# Mutating a minibinder against a Colletotrichum aminotransferase

The target is a class-III aminotransferase from Colletotrichum.

Target sequence: MAGMLINHRVADALKKGSGSFSHGHTYQGHPVGCAAALEVQRIIREEDLVANVRKQGALLEKRLRYYLDDNPHVGNIRGKGLFWGIEFVMDRLTKEPFPRFEDIANKTYLIGFNDFGISLYPGMGTKDGVLGDHVLLAPAYTSTSEEIEEIASRTRDTVFQVFESIGTATRG

Starting binder sequence: HHHYLGFSRKDMLANIVLLYLADEVDPEEVEEFSGYIKGMDEEFQERFRELLEAVKNGPEAARAFLARVASS

Predicted structure:
Amino acid sequence: MAGMLINHRVADALKKGSGSFSHGHTYQGHPVGCAAALEVQRIIREEDLVANVRKQGALLEKRLRYYLDDNPHVGNIRGKGLFWGIEFVMDRLTKEPFPRFEDIANKTYLIGFNDFGISLYPGMGTKDGVLGDHVLLAPAYTSTSEEIEEIASRTRDTVFQVFESIGTATRG
Amino acid sequence: HHHYLGFSRKDMLANIVLLYLADEVDPEEVEEFSGYIKGMDEEFQERFRELLEAVKNGPEAARAFLARVASS
């Protein structure tokens, strides 16, 4: 049973919960002791969740940028932790948005859902209340690295297909 | 089911609060997420405003918000 948890936040909670009494006639059932134990459990759970968000968020960022930073219709990838947005543009240099009739955000949602098994959250009107298309990704804070890599690869495939379909339409 | 991946509004809010509690973002940085959510429905935007109010009032208010989002 190795793995004693040793950090200053846990140590501080134990000191606060113990008060100035190290031992008396009875420690069991003392309200201060119960509160300290609950606080220690909350700190451990919070730190585990935060550590996972940091780890999986870094992986998600790395994979999204690796797959999408050079796509000519991806104007911006912004986020932190496990909350990310991908903005779509007609021209990456000018950041010109797509006209509304192209319906890029909704097409991305539908192609992702129907063809790649991912529901990317569509958003519109970010440029001027009418123009501007993006999708949001917010994986669960309990996500595994395997799930994050799958999310990123399905996002890549979805975005690639969206802009292939627009490319073929412009030939007409 | 195992082949479908989706994102809930609950998870979006929880992820932002956890970043604040982790000291990865401050309240001004949390407010910057408003640009991403501008196109979302009115109910979600109201929940985000509640989140922003909570983080401006400090870590204990933020934890209370997280508990409300997670509870039922």

Every structure and binding outcome here comes from computation, and none from measurement.

## 1. Glu60 to Ile

Q: The binder's Glu60, in helix 4, only grazes the target's Arg42. What does mutating it to Ile do?

A: Predicted binding is about the same, so the starting design remains the incumbent, the best design so far. Ile60 makes no lasting contact with the target, and the original touch probably contributes little.

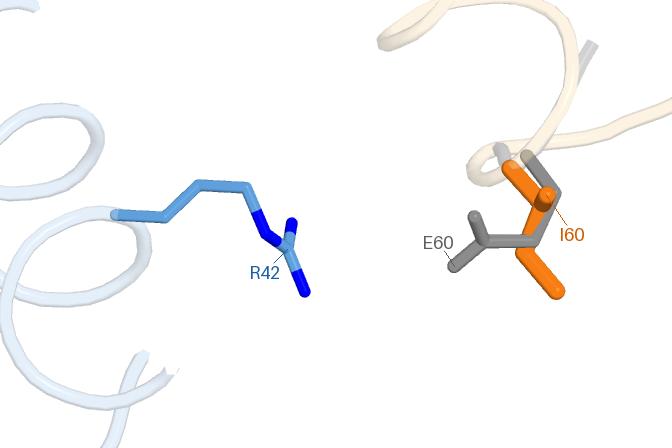
Glu60 to Ile beside Arg42, with the old side chain in gray, the new one in orange and target residues in blue. Throughout, dashed lines are the polar contacts of just the one model drawn; the text follows the consensus of the predictions, so the two can differ.

## 2. Arg9 to Ala

Q: Arg9, in the binder's first helix, lies against the target's Tyr121 and hydrogen-bonds to it. What if it is trimmed to Ala?

A: The mutant is predicted to bind about as well as the incumbent and is not kept. Ala9 has no steady partner on the target, so in this design the link to Tyr121 seems dispensable.

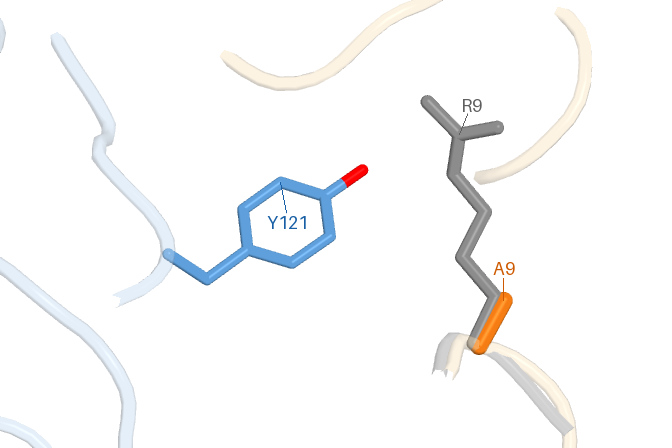
Arg9 to Ala, with the target's Tyr121.

## 3. Gly6 to Asn

Q: Gly6, in the binder's N-terminal loop, brushes the target's Ser119. How does Asn fare here?

A: Predicted binding hardly moves, and the incumbent stays. Asn6 touches Ser119 just as lightly, while the binder's Phe7 gains contact with target Ile118. The loop apparently has room for this side chain but gets little from it.

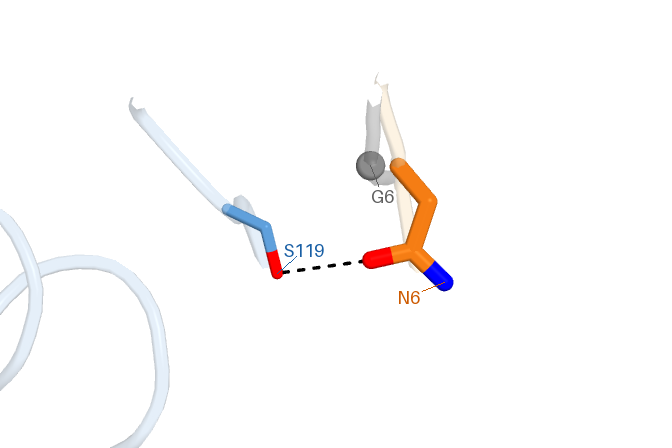
Gly6 to Asn, with the target's Ser119.

## 4. Asp11 to Asn

Q: Asp11, in binder helix 1, rests against the target's Ala140. What happens when its acid becomes the amide of Asn?

A: Predicted binding is much stronger, and this mutant becomes the incumbent. Asn11 contacts both Pro139 and Ala140 of the target. A neutral amide is probably easier than a carboxylate to bury against this uncharged loop.

The binder's N-terminal loop also rearranges. Phe7 gains backbone hydrogen bonds to target Ser119 and contact with Tyr121, while His3 loses its bond to target Arg154, and Tyr4 and Leu5 let go of Gly117. Some of the gain may come from this shift.

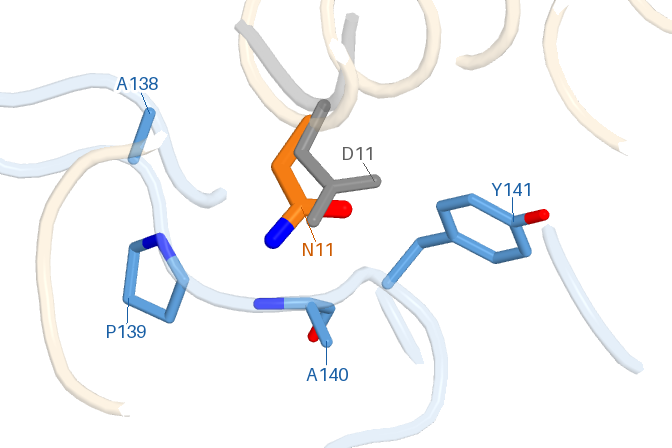
Asp11 to Asn, with the target's Ala138, Pro139, Ala140 and Tyr141.

## 5. Tyr36 to Trp

Q: In the incumbent, Tyr36 of helix 2 sits against the target's Phe83, His134 and Leu136. What does the larger ring of Trp do?

A: No real change in binding is predicted, so Tyr stays. Trp36 keeps those neighbors and also reaches target Arg78 and Gly85. The site seems to accept a bigger aromatic group without rewarding it.

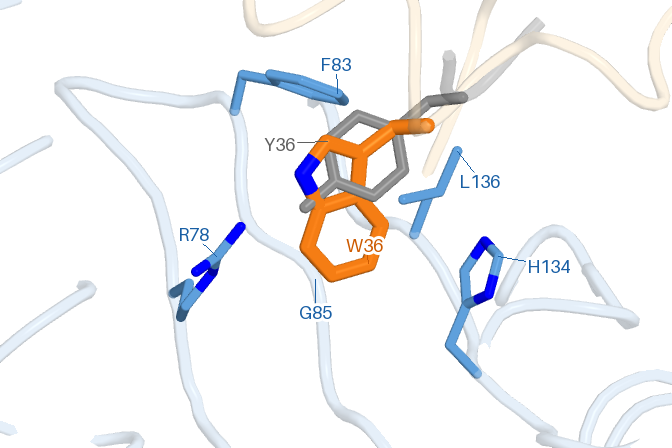
Tyr36 to Trp, with the target's Arg78, Phe83, Gly85, His134 and Leu136.

## 6. Arg9 to Ala, with Asn11 present

Q: The binder's Arg9 still hydrogen-bonds to the target's Tyr121. What does Ala do now that the incumbent carries Asn11?

A: This time the mutation is expected to hurt, and Arg9 is retained. Ala9 again makes no steady target contact. The binder's Gly6 gains a backbone bond to target Ala138, but its Ile16 leaves target Phe83. The rearranged interface may depend more on Arg9, a reminder that a mutation's effect can change with its background.

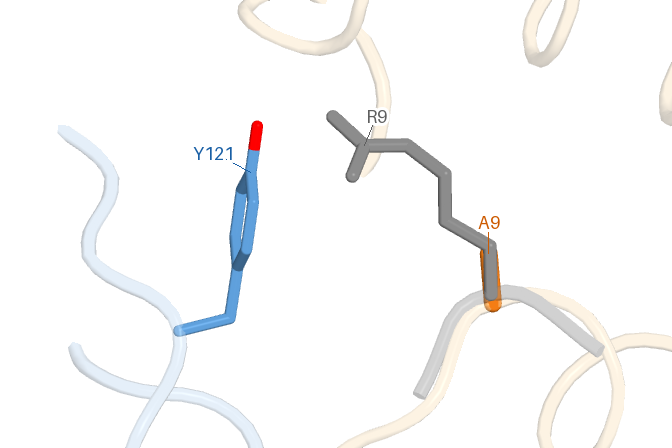
Arg9 to Ala in the Asn11 design, with the target's Tyr121.

## 7. Leu21 to Asp

Q: Leu21, in binder helix 1, leans on the target's Glu46. How does Asp do in its place?

A: Predicted binding is far weaker, and the mutant is dropped. Asp21 puts a negative charge next to that of Glu46, so repulsion probably compounds the loss of leucine's nonpolar surface. The binder's Ile16 also loses target Phe83, and a new salt bridge from binder Glu29 to target Lys80 does not compensate.

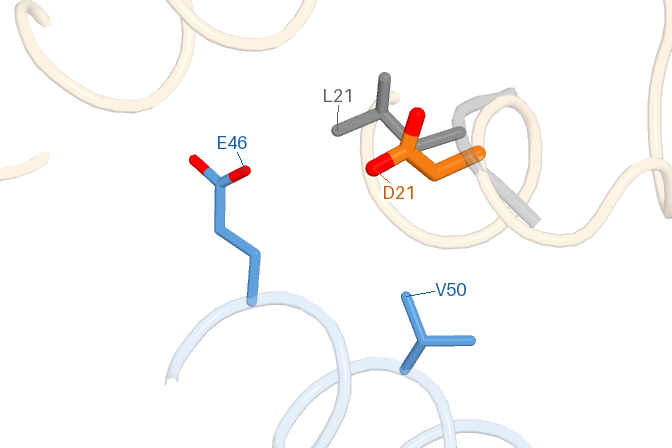
Leu21 to Asp, with the target's Glu46 and Val50.

## 8. Gly6 to Ile

Q: The incumbent's Gly6 lies lightly against the target's Ile118, Ser119, Leu137, Ala138, Pro139 and Ile151. What follows from putting Ile here?

A: The mutation is expected to hurt a great deal, so Gly6 stays. Ile6 presses against target Ser119, the binder's Phe7 loses a hydrogen bond to that residue, and its Arg9 loses the bond to target Tyr121. A bulky, branched side chain probably displaces the loop. Asn was tolerated, but it has a different shape and was tried when position 6 was less enclosed.

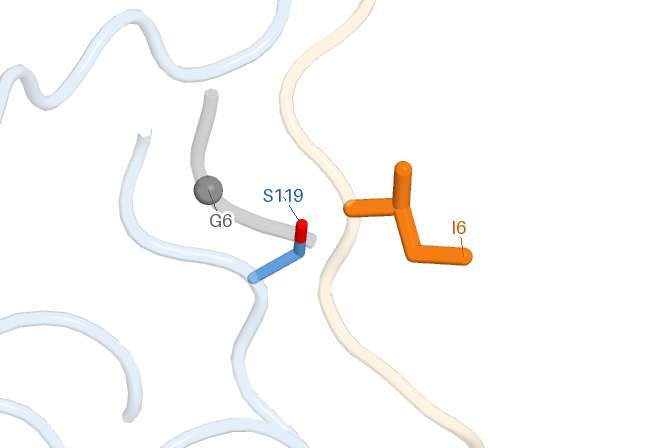
Gly6 to Ile near the target's Ser119, with the old binder overlaid on the new pose.

## 9. Glu29 to Phe

Q: Glu29, in binder helix 2, makes only glancing contact with the target's Lys80. What is the effect of Phe?

A: The mutant has weaker predicted binding and is set aside. Phe29 does lie against Lys80, but the binder's Glu24 loses its backbone hydrogen bond to that lysine, and its Ile16 loses target Phe83. An acid probably suits this positive neighbor better than a ring does.

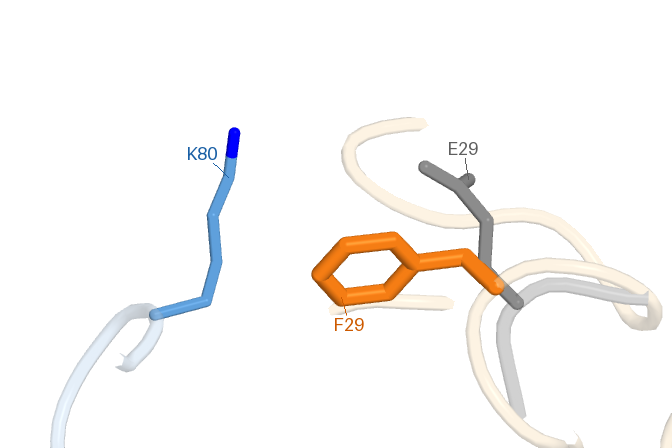
Glu29 to Phe, with the target's Lys80.

## 10. His2 to Arg

Q: His2, near the binder's N-terminus, just skims the target's Ser119. Does Arg change anything?

A: Predicted binding stays about level, and the incumbent is unchanged. Arg2 finds no steady partner, which suggests that this side chain matters little to the interface.

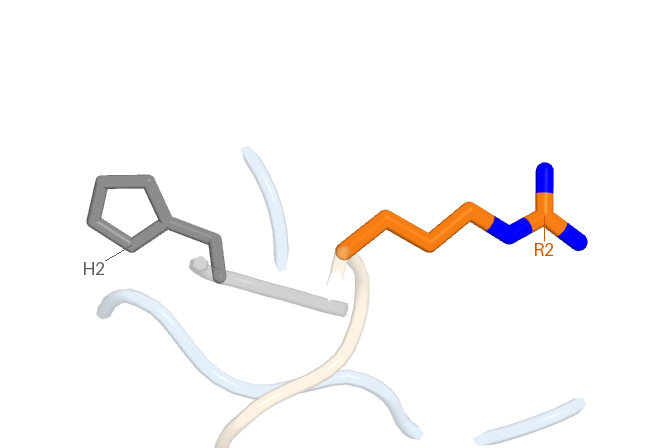
His2 to Arg, with the old binder overlaid on the new pose and no target residue near enough to draw.

## 11. Ser8 to Thr

Q: Ser8, in the loop before binder helix 1, is in faint contact with the target's Ala138. What does the extra methyl group of Thr bring?

A: It makes little difference to predicted binding, so Ser8 remains. Thr8 is equally marginal against Ala138, and its methyl group seems to find nothing to fill.

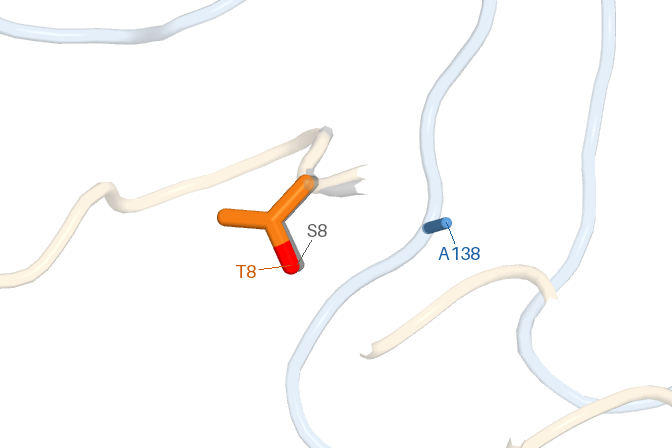
Ser8 to Thr, with the target's Ala138.

## 12. Phe7 to Ser

Q: The binder's loop residue Phe7 bonds through its backbone to the target's Ser119 and nestles against Tyr121, Leu136, Leu137 and Ala138. What if it becomes Ser?

A: Binding is predicted to be roughly unchanged, and Phe7 is kept. Ser7 gives up most of the packing but preserves the backbone bonds, and its hydroxyl bonds to the backbone of target Ser119, Leu136 and Ala138. The binder's Tyr4 and Leu5 also regain target Gly117. These gains plausibly offset the missing ring.

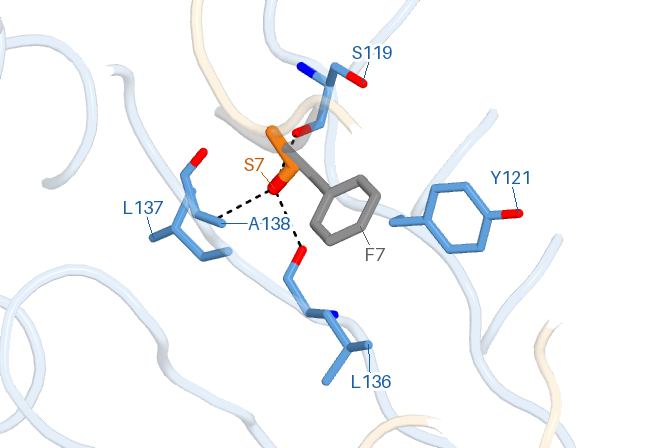
Phe7 to Ser, with the target's Ser119, Tyr121, Leu136, Leu137 and Ala138.

## 13. Leu18 to Asn

Q: Leu18, in binder helix 1, fits among the target's Leu49, Val53 and Tyr141. How does Asn, similar in size but polar, compare?

A: Predicted binding becomes much weaker, and the incumbent stands. Of those partners, Asn18 holds only Val53, and the binder's Leu21 slips off target Glu46. The hydrophobic patch probably offers an amide little in return for the water it must shed.

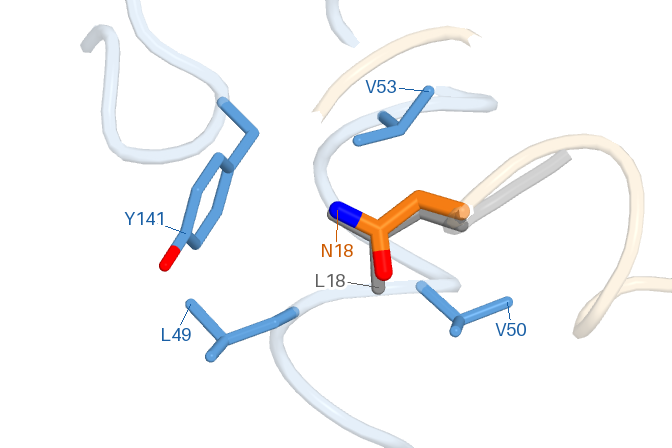
Leu18 to Asn, with the target's Leu49, Val50, Val53 and Tyr141.

## 14. Tyr36 to Ile

Q: The binder's Tyr36 contacts the target's Phe83, His134 and Leu136. What happens with the smaller, aliphatic Ile?

A: This mutation is expected to hurt and is not carried forward. Ile36 keeps Phe83 and Leu136 but no longer reaches His134. Since Trp was tolerated, the site seems to prefer a broad aromatic side chain. His134 alone may not explain it, as Phe7 to Ser also removed that contact at no clear cost.

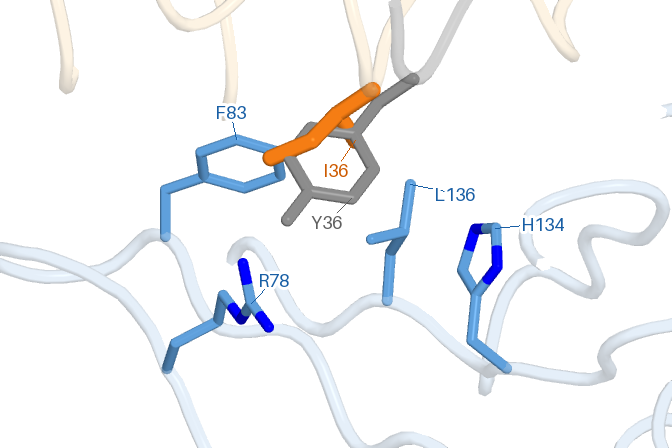
Tyr36 to Ile, with the target's Arg78, Phe83, His134 and Leu136.

## 15. Phe33 to Tyr

Q: Phe33, in binder helix 2, lies against the target's Phe83. What does adding a hydroxyl, to make Tyr, do?

A: The mutation is expected to help, and Tyr33 joins Asn11 in the new incumbent. The ring still meets Phe83, and the binder's Glu29 now forms a salt bridge with target Lys80. That bridge may contribute, but the hydroxyl has no evident partner on the target, so the contacts explain the gain only in part.

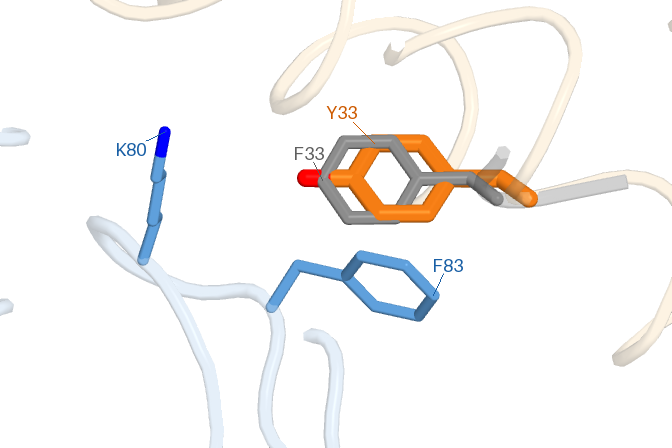
Phe33 to Tyr, with the target's Lys80 and Phe83.

## 16. Asn15 to His

Q: Asn15, in binder helix 1, touches the target's Leu82 and hydrogen-bonds to the backbone of Leu82 and Pro139. How does His fare?

A: The result is far weaker predicted binding, so Asn15 stays. His15 contacts target Leu82 and Phe83 and bonds to the backbone of Lys80, abandoning the original hydrogen bonds. The binder's Phe7, Arg9 and Ile16 lose contacts too. The compact amide probably bridges these target loops with a geometry the ring cannot copy.

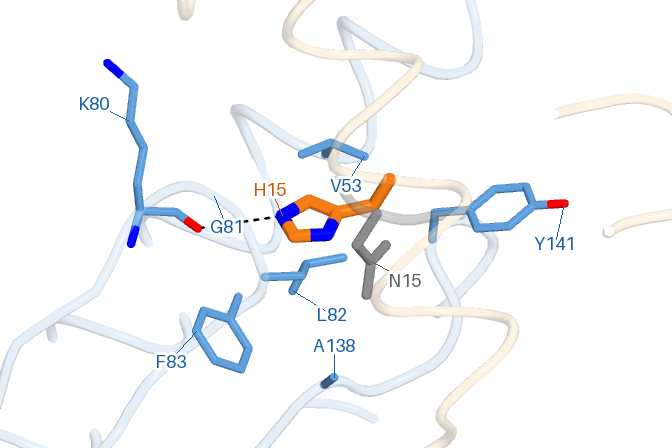
Asn15 to His, with the target's Val53, Lys80, Gly81, Leu82, Phe83, Ala138 and Tyr141.

## 17. Leu5 to Gln

Q: Leu5, in the binder's N-terminal loop, bonds backbone to backbone with the target's Ser119 and rests on Glu150 and Ile151. What does polar Gln do here?

A: Predicted binding is stronger, and the mutant takes over as incumbent. Gln5 itself only brushes target Ser119, Pro139 and Ile151. Instead, the binder's Tyr4 forms backbone bonds with target Gly117 and Ser119, and its His3 settles against Ile118. The gain probably comes from this reseating of the loop, even though Phe7 loses a hydrogen bond to target Ser119 and Arg9 its bond to Tyr121.

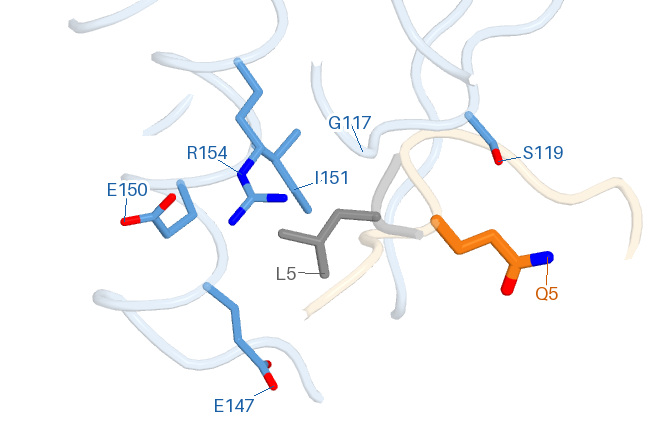
Leu5 to Gln, with the target's Gly117, Ser119, Glu147, Glu150, Ile151 and Arg154.

## 18. Glu24 to Gln

Q: Glu24, in the loop after binder helix 1, forms a salt bridge with the target's Arg54 and a backbone hydrogen bond to Lys80. What if Gln removes its charge?

A: Predicted binding is much the same, and the incumbent stays. Gln24 loses the salt bridge but keeps the backbone bond, while the binder's Leu18 gains contact with target Val50. The bridge appears to add little, perhaps because water competes for both charges.

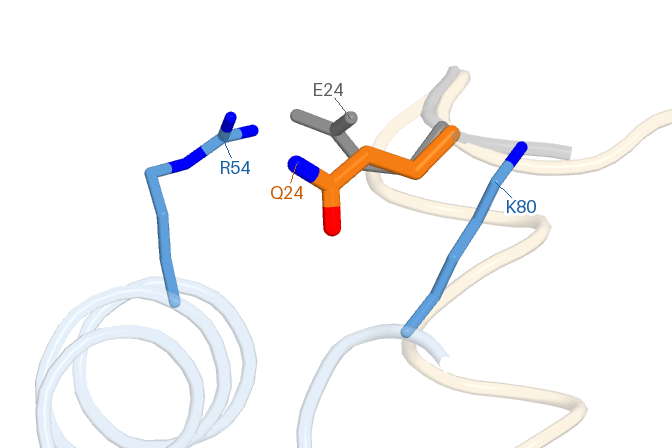
Glu24 to Gln, with the target's Arg54 and Lys80.

## What this target wants from a binder

The best design carries Asp11 to Asn, Phe33 to Tyr and Leu5 to Gln. Its predicted binding is much stronger than the starting design's, and its interface is modelled with confidence.

Final binder sequence: HHHYQGFSRKNMLANIVLLYLADEVDPEEVEEYSGYIKGMDEEFQERFRELLEAVKNGPEAARAFLARVASS

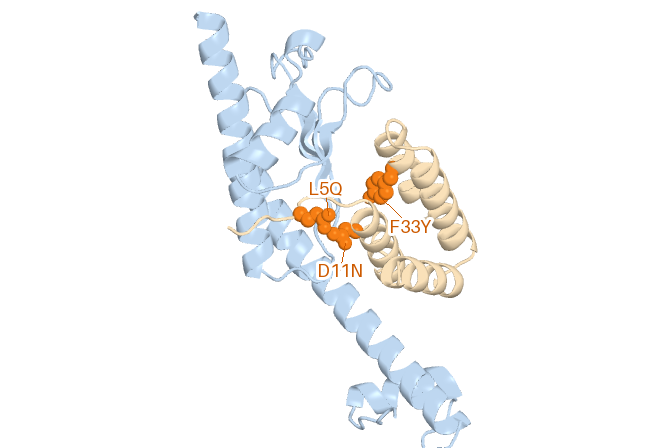
The final complex, with the target in pale blue, the binder in pale orange and the mutated side chains as orange spheres.

The predictions favor a binder anchored by helix 1. It needs a neutral amide at position 11 against the target's Ala138 to Ala140 loop, Asn15 bonded to the backbone of target Leu82 and Pro139, and hydrophobic Leu18 among target Leu49, Val53 and Tyr141. On helix 2, they favor Tyr33 and a large aromatic residue at 36 around target Phe83, with Glu29 facing Lys80.

The binder's N-terminal loop appears to hold largely through backbone bonds to target Gly117, Ser119 and Ala138. It does best with Gln5 and Gly6, while position 7 accepts either Phe or Ser. Arg9 is the safer choice over Ala, though its value depends on the background.

The changes predicted to hurt, and so to avoid, include an acid at binder position 21 beside target Glu46, a polar residue at 18, His at 15, Phe at 29 and Ile at 6 or 36.